# Editing a minibinder against an Atopobiaceae flavodoxin

A histidine in a surface loop marked one end of the chosen site on flavodoxin from Atopobiaceae. Beside it ran a largely hydrophobic strand, and beyond that lay a helix bearing acidic side chains.

Target sequence: MWFADSRPLPEDRHVCVIYLSRAGKALDAEGRPVEAEPSPASEAADTLERLLCDRLFSRRADGPHGRSLVMVNDVVEKDGMPLVHPDLPSILERYETIIVCAPVWDGHLARPIETALAQGGPHDFTGHAVWPVCTLADSTGTAADMARDLRRVCSGATVGEPLALLGEKGADFEPRLAAHLDGWLR

Starting minibinder, 68 residues: MGFRFVAPVYNEDGEKKADLEVVRDGDAFIVNVKLLAEDGPLNIRRRFPEDDPEEVVELAFEFAQEFV

The two are predicted to dock like this:
Amino acid sequence: MWFADSRPLPEDRHVCVIYLSRAGKALDAEGRPVEAEPSPASEAADTLERLLCDRLFSRRADGPHGRSLVMVNDVVEKDGMPLVHPDLPSILERYETIIVCAPVWDGHLARPIETALAQGGPHDFTGHAVWPVCTLADSTGTAADMARDLRRVCSGATVGEPLALLGEKGADFEPRLAAHLDGWLR
Amino acid sequence: MGFRFVAPVYNEDGEKKADLEVVRDGDAFIVNVKLLAEDGPLNIRRRFPEDDPEEVVELAFEFAQEFV
Repeated sequence: MWFADSRPLPEDRHVCVIYLSRAGKALDAEGRPVEAEPSPASEAADTLERLLCDRLFSRRADGPHGRSLVMVNDVVEKDGMPLVHPDLPSILERYETIIVCAPVWDGHLARPIETALAQGGPHDFTGHAVWPVCTLADSTGTAADMARDLRRVCSGATVGEPLALLGEKGADFEPRLAAHLDGWLR
Repeated sequence: MGFRFVAPVYNEDGEKKADLEVVRDGDAFIVNVKLLAEDGPLNIRRRFPEDDPEEVVELAFEFAQEFV
């Protein structure tokens, strides 16, 4: 309730979707794409991109080139260690709404995402809304586990009610995402 | 039909900080900014619903500059 009442109108909102890419060799050492299978989280993020583009670009108050949406994936792991970009928290400062698409592994938010958000010390997310989207098909835990961890690493953020997506990899997430998205943008 | 544009992105000090890719996807363009870092890249992506490839390339460089 209080999120929706206090949030800016959609045409004023800058939105970032962060999602877990496929584990393994998603990018090589030179930063070039390598063959990777989509994860359920990346499929959810791609669906959100289409839905958000319809909502944000159809509102052309900023002109035809609206800059309110970015999609960010993180390289999951190389040899069992997360590969993470050191500047992700500073990039997120410009986005009032952050949607996180990820599985829960071993009762925690997937480690590459958790590490990317926490890297560089504690960060102040006051004034940001964080919406968890938990992909259960590749999880060993719950959406509540994800929300708990996001409250810890996104200190000061308003972490919303998590959405659990039950479908298998390749499942059509669109109806469930579309039903929640307008609330996230209000 | 197919369109693909690739270019490096430099910061003000002349250091390469990203690889830019623009590809057509139906009636829109996908702009990928692959930030380069010591520990691995970060991919930032944005969809541009534009018809003019030259305009999209200009917007793509403006977008990429926000992150380098």

Every structure and every gain, loss or tie described here was computed rather than measured.

In the starting model, the binder's fourth strand paired with the target strand, while binder Leu35, Ala37 and Leu42 gathered around the histidine, target His85. Each candidate was made by editing the best binder so far, called the template.

## Candidate 1

Leu35Asn + Leu42Trp + Ile44Leu changed three strand residues. Both leucines had touched target His85, Leu42 also met Val72 and Leu88, and Ile44 rested on target Val70. Given these edits, the binder was predicted to bind far worse.

No reliable pose emerged. Polar asparagine and bulky tryptophan may have spoiled the packing around the histidine, but their effects could not be separated.

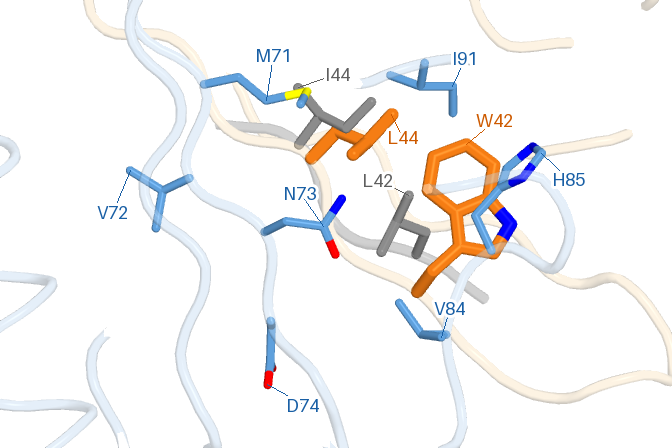
Leu42Trp + Ile44Leu near target Val72, His85 and Ile91, with old side chains gray, new ones orange and target residues blue. Each close-up shows one of several predicted models, with close polar atoms joined by dashes; the text goes by what most predictions agree on, which may be fewer bonds.

## Candidate 2

Glu38Lys + Asp39Gln removed two acids from a binder loop. Glu38 had no lasting contact, and Asp39 only grazed target Leu83 and Val84. Predicted affinity improved over the template, and both edits were carried forward.

Gln39 formed a backbone hydrogen bond with target Val84 and lay against Pro86, although binder Arg46 left target Arg67. Lys38 found no partner. A better-seated loop was a plausible cause, as was the change in charge.

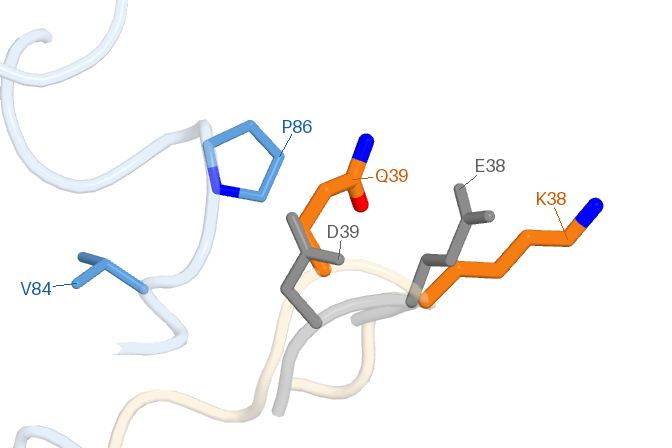
Asp39Gln + Glu38Lys with target Val84 and Pro86.

## Candidate 3

Leu42His + Leu59Met replaced the strand leucine touching target Val72, His85 and Leu88, and a helix leucine that skimmed target Arg60. The prediction was sharply reduced binding.

The binder shifted, His42 lacked the contact with target Leu88, and Met59 held nothing steadily. A polar ring probably suited this hydrophobic patch less well than leucine did.

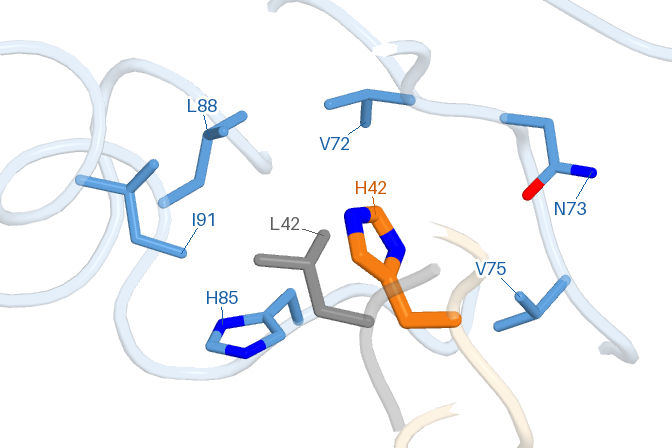
Leu42His among target Val72, His85 and Leu88.

## Candidate 4

Asn32Leu + Ala37Ser altered a third-strand residue with no stable target contact and the loop alanine lying on target His85 and Pro86. When introduced into the binder, the pair had essentially no effect on predicted binding, and the template stayed unchanged.

Leu32 remained unengaged. Ser37 kept only the histidine contact, while the backbone of binder Leu36 gained a hydrogen bond to that same residue. The small gain and loss may have cancelled.

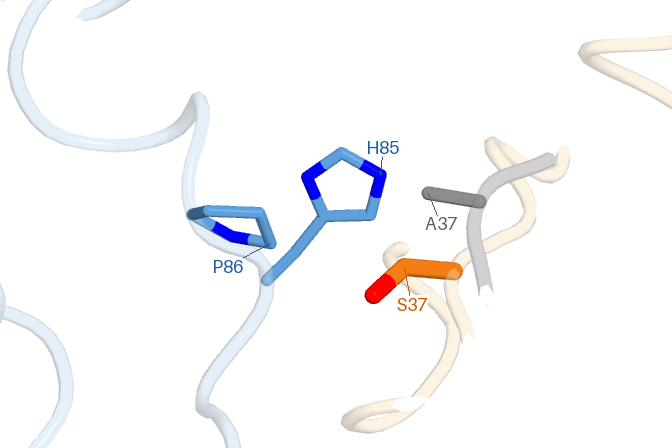
Ala37Ser beside target His85 and Pro86.

## Candidate 5

Asn32Leu + Ala37Ser + Gly40Ala repeated that pair and added an edit at a loop glycine that had brushed target Leu83, Val84 and His85. The combination seemed to enhance computed affinity, and it became the template.

Ala40 nestled against target Leu83 and Val84. Farther away, binder Arg47 met target Glu49, Pro49 met target Cys53, and Glu50 formed a salt bridge with target Arg59, while Phe67 lost target Arg94. Comparison with candidate 4 isolated Gly40Ala as the deciding edit in this background. Its methyl group probably added hydrophobic contact and restrained the loop.

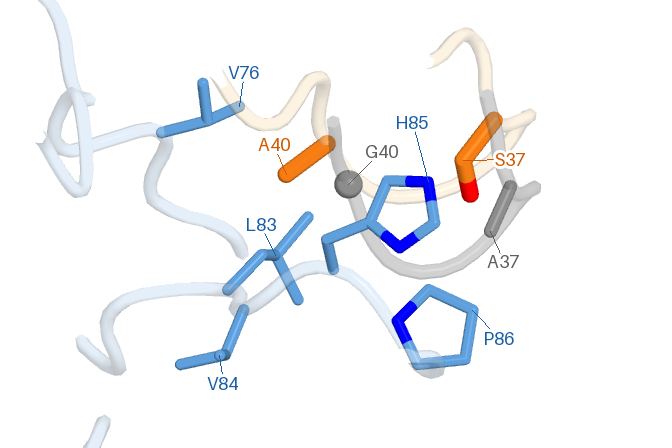
Gly40Ala + Ala37Ser with target Leu83, Val84 and His85.

## Candidate 6

Arg45Val + Leu59Asp replaced a strand arginine that hydrogen-bonded to target Tyr19 and formed salt bridges with Asp46 and Glu49, along with the helix leucine now resting on target Arg59. With these edits in place, modelled binding was much weaker than for the template.

Val45 offered only a backbone hydrogen bond to target Leu69. Asp59 did not pair with target Arg59, which also lost its salt bridges to binder Glu50 and Glu55. Disruption of both charged clusters likely explained the drop.

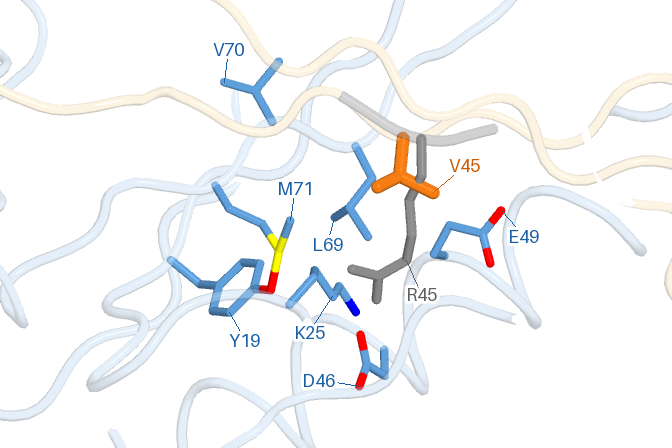
Arg45Val facing target Tyr19, Asp46, Glu49 and Leu69.

## Candidate 7

Met1Ser + Glu21Ile + Ala60Gly edited the binder's N-terminus, second strand and helix, at positions without persistent target contacts. With these edits, the binder was expected to bind far worse.

The complex could not be modelled with confidence, and contacts did not explain why. Glycine tends to destabilize helices, so damage to the binder's own fold was one possibility.

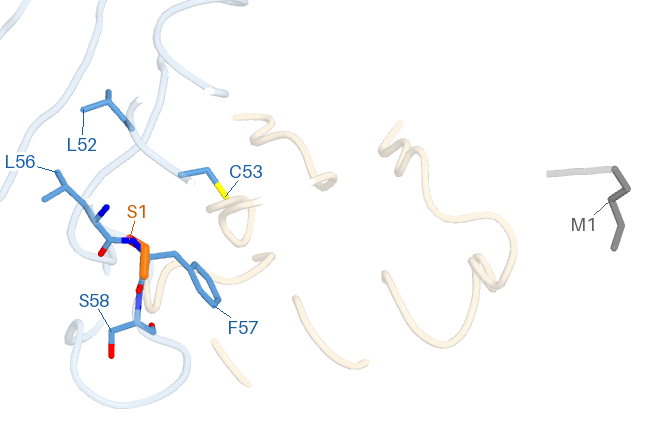
Met1Ser, laid onto the template's pose, near target Cys53, Leu56 and Phe57.

## Candidate 8

Ile30Thr + Asn43Asp + Arg47Pro fell in the third and fourth strands. Ile30 had grazed target Glu49, Asn43 had skimmed target Val70 and Met71, and Arg47 had leaned on target Glu49 and Cys53. Predicted affinity showed a large decline from the template.

Pro47 kept those partners and added target Leu69, but the binder moved, losing its salt bridges to target Arg59 and the contact between Ser37 and target His85. Proline restricts the backbone and lacks an amide hydrogen, so it may have distorted the strand.

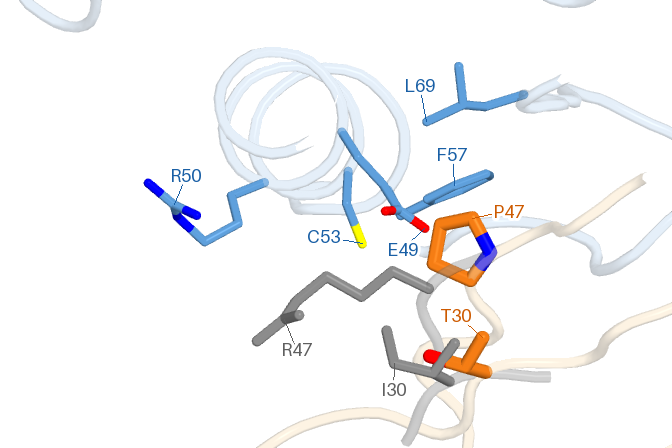
Arg47Pro + Ile30Thr near target Glu49, Cys53 and Leu69.

## Candidate 9

Asn43Tyr + Arg45Ile + Phe63Ala changed the lightly engaged strand asparagine, the arginine held by target Tyr19, Asp46 and Glu49, and a helix residue just reaching target Pro64. The computed verdict was greatly reduced binding.

No dependable pose was found. Isoleucine, like valine earlier, could not form salt bridges, which made the arginine's removal a suspect, though not the only one.

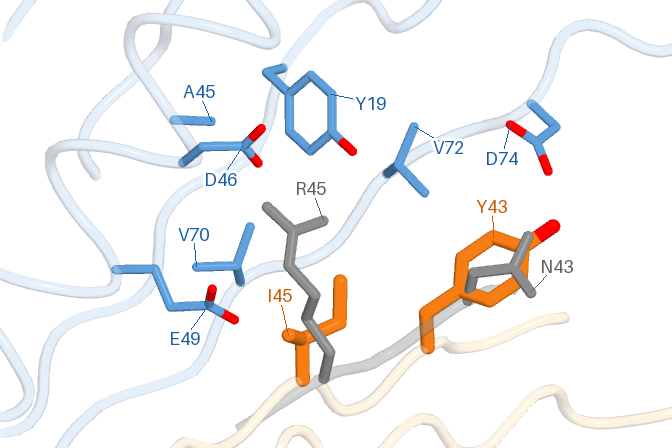
Arg45Ile + Asn43Tyr, laid onto the template's pose, with target Tyr19, Asp46, Glu49 and Val72.

## Candidate 10

Ala40Leu + Arg46Gln + Leu59Phe spanned loop, strand and helix. Ala40 had touched target Leu83 and Val84, Arg46 had bonded to target Asp62 and the Ser58 backbone, and Leu59 had lain on target Arg59. Once introduced, the edits impaired predicted binding.

Leu40 reached target Val75, Leu83 and His85, Gln46 met target Arg67, and Phe59 met target Pro64. This packing apparently did not repay the lost salt bridges, both that of Arg46 and the one from binder Glu55 to target Arg59.

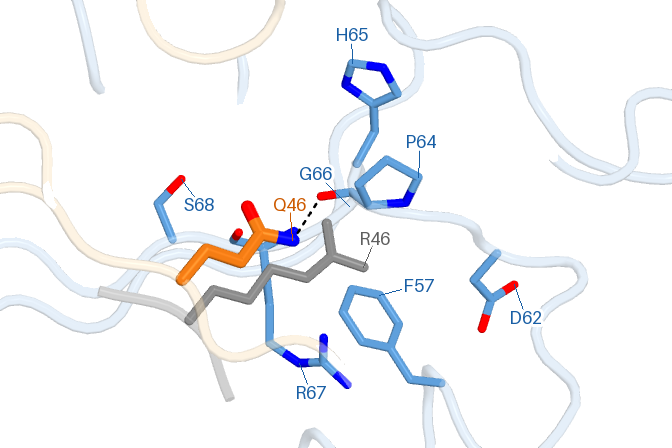
Arg46Gln near target Asp62, Pro64 and Arg67.

## Candidate 11

Leu36Pro + Ile44Met + Leu59Phe replaced the loop residue whose backbone bonded to target His85, a strand residue grazing target Leu69, Val70 and Ile91, and the leucine on target Arg59. The set seemed to diminish computed affinity severely.

Met44 settled on target Val70 and Val72, and Phe59 again met target Pro64 as binder Glu66 lost it. Pro36 made no bond to the histidine, plausibly because proline cannot donate a backbone hydrogen bond and reshapes loops.

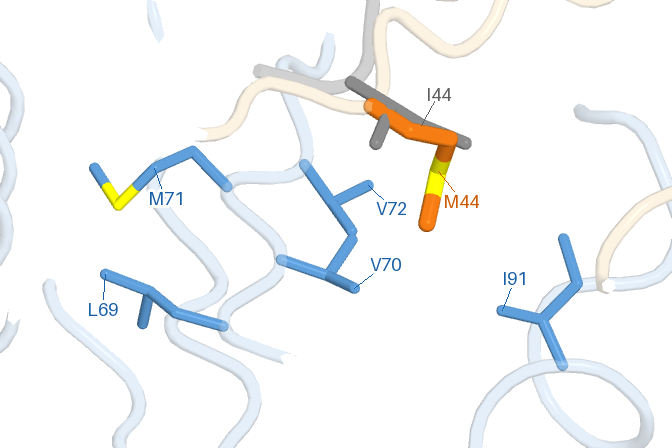
Ile44Met beside target Leu69, Val70, Val72 and Ile91.

## Candidate 12

Leu42Phe + Arg46Val + Glu55Ala exchanged the leucine on target His85 and Leu88, the arginine bound to target Ser58 and Asp62, and the helix glutamate paired with target Arg59. With all three in place, predicted binding was far weaker than for the template.

Phe42 touched target Val72, Asp74, His85 and Ile91 but not Leu88. Val46 made only glancing contacts, and Ala55 had no steady ones. Lost charge pairing and an ill-fitting ring could both have contributed.

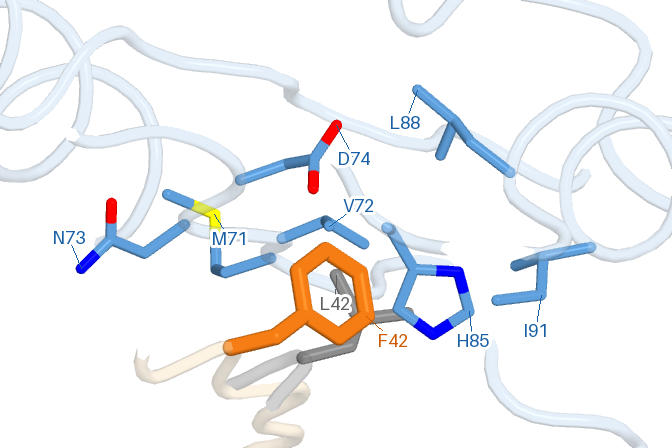
Leu42Phe among target Val72, His85, Leu88 and Ile91.

## Candidate 13

Leu35Ile + Gln39Ile + Phe67Gln altered strand, loop and helix residues that had rested on target His85, Pro86 and Ile91, respectively. Given this trio, the binder was predicted to bind much worse.

Both isoleucines kept the old contacts, and Ile39 added target Leu83. Gln67 merely brushed target Ile91, Arg94 and Tyr95, while binder Ser37, Pro49 and Glu50 lost their partners. Trading a hydrophobic ring for a polar amide may have loosened the wider interface.

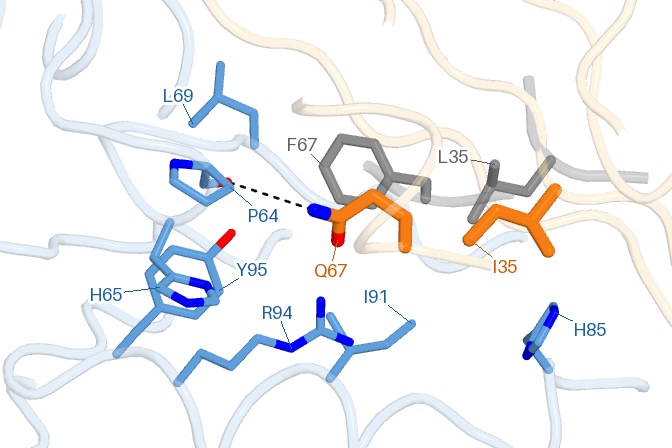
Phe67Gln + Leu35Ile with target His85, Ile91 and Arg94.

## Candidate 14

Arg46Gly + Phe63Glu + Phe67Val replaced the arginine linked to target Ser58 and Asp62 and two helix phenylalanines, one skimming target Pro64 and the other lying on Ile91. Estimated affinity fell steeply from the template.

The binder could not be placed reliably. A more flexible strand and the loss of aromatic surface from the helix were both reasonable explanations.

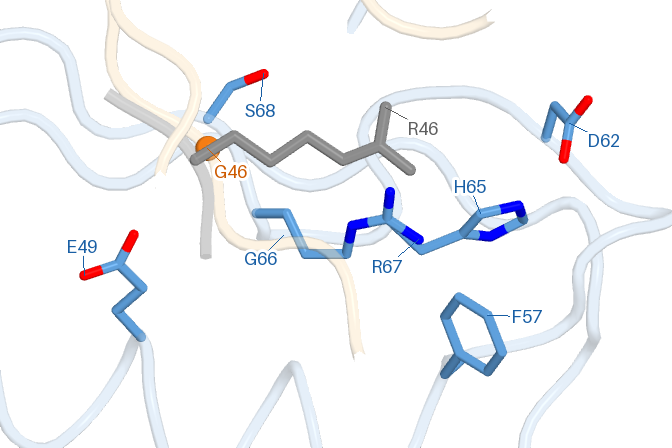
Arg46Gly near target Phe57, Asp62 and Arg67.

## Candidate 15

Leu36Asn + Gln39Phe + Arg46Ser changed the loop residues contacting target His85 and Pro86, together with the arginine paired with target Asp62. The predicted result was reduced binding.

In a shifted pose, Asn36 lost the histidine, Phe39 turned to target Lys78 and Leu83, and Ser46 bonded to the backbone of target Pro64 and Arg67. Binder Ser37 and Ala40 also lost contacts, suggesting that the new interactions came at the cost of unseating the loop.

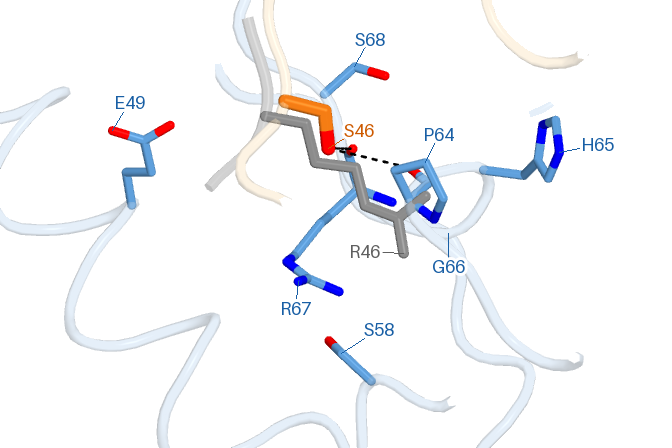
Arg46Ser near target Ser58, Pro64 and Arg67.

## Candidate 16

Phe48Tyr + Glu58Arg + Gln65His edited one fourth-strand and two helix positions, none in steady contact with the target. When introduced, they improved predicted binding, and all were kept.

Tyr48 lay against target Phe57, and binder Phe63 gained target Leu69. The aromatic pairing was the most visible explanation. Arg58 and His65 remained unengaged, although an indirect contribution from them could not be excluded.

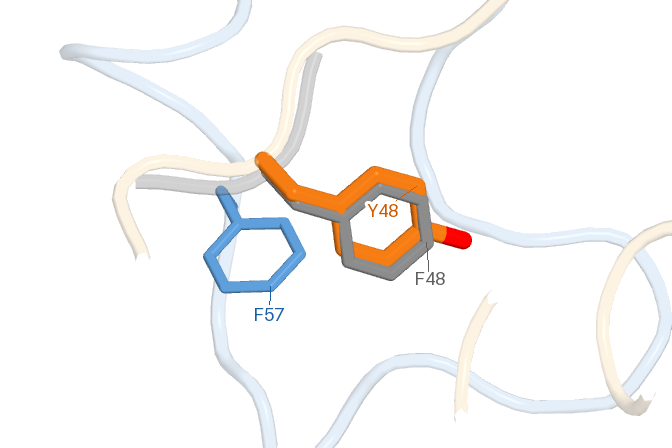
Phe48Tyr with target Phe57.

## What the target wanted from a binder

Candidate 16 was the best overall, with a confidently modelled interface and far better predicted binding than the start. It carried Asn32Leu + Ala37Ser + Glu38Lys + Asp39Gln + Gly40Ala + Phe48Tyr + Glu58Arg + Gln65His.

Final sequence: MGFRFVAPVYNEDGEKKADLEVVRDGDAFIVLVKLLSKQAPLNIRRRYPEDDPEEVVRLAFEFAHEFV

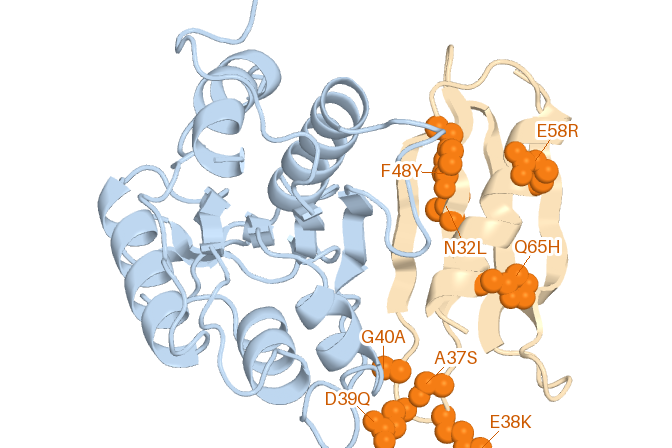
The final complex, with the target pale blue, the binder pale orange and side chains that differ from the start as orange spheres.

The predictions favored a close fit around target His85, supplied by binder Leu35, Ser37, Leu42 and the Leu36 backbone, with a small alanine at position 40 against target Val76, Leu83 and Val84. Along the fourth strand, they favored backbone pairing through Asn43 and Arg45, hydrophobic Ile44, and a long positive side chain at 45 for target Asp46 and Glu49.

Farther along, the preferred binder placed Arg47 and Pro49 on target Cys53, aromatic Tyr48 on target Phe57, and acidic Glu50 and aliphatic Leu59 at target Arg59. Its helix phenylalanines, 63 and 67, covered the hydrophobic patch at target Leu69 and Ile91.

The predictions disfavored candidates with rings at binder position 42, prolines at 36 or 47, or replacements of Arg45, Leu59 or either of those phenylalanines. The same held for replacing Arg46, although it had no steady contact in the final model. Because these edits always came in groups, each was a warning rather than a proven cause.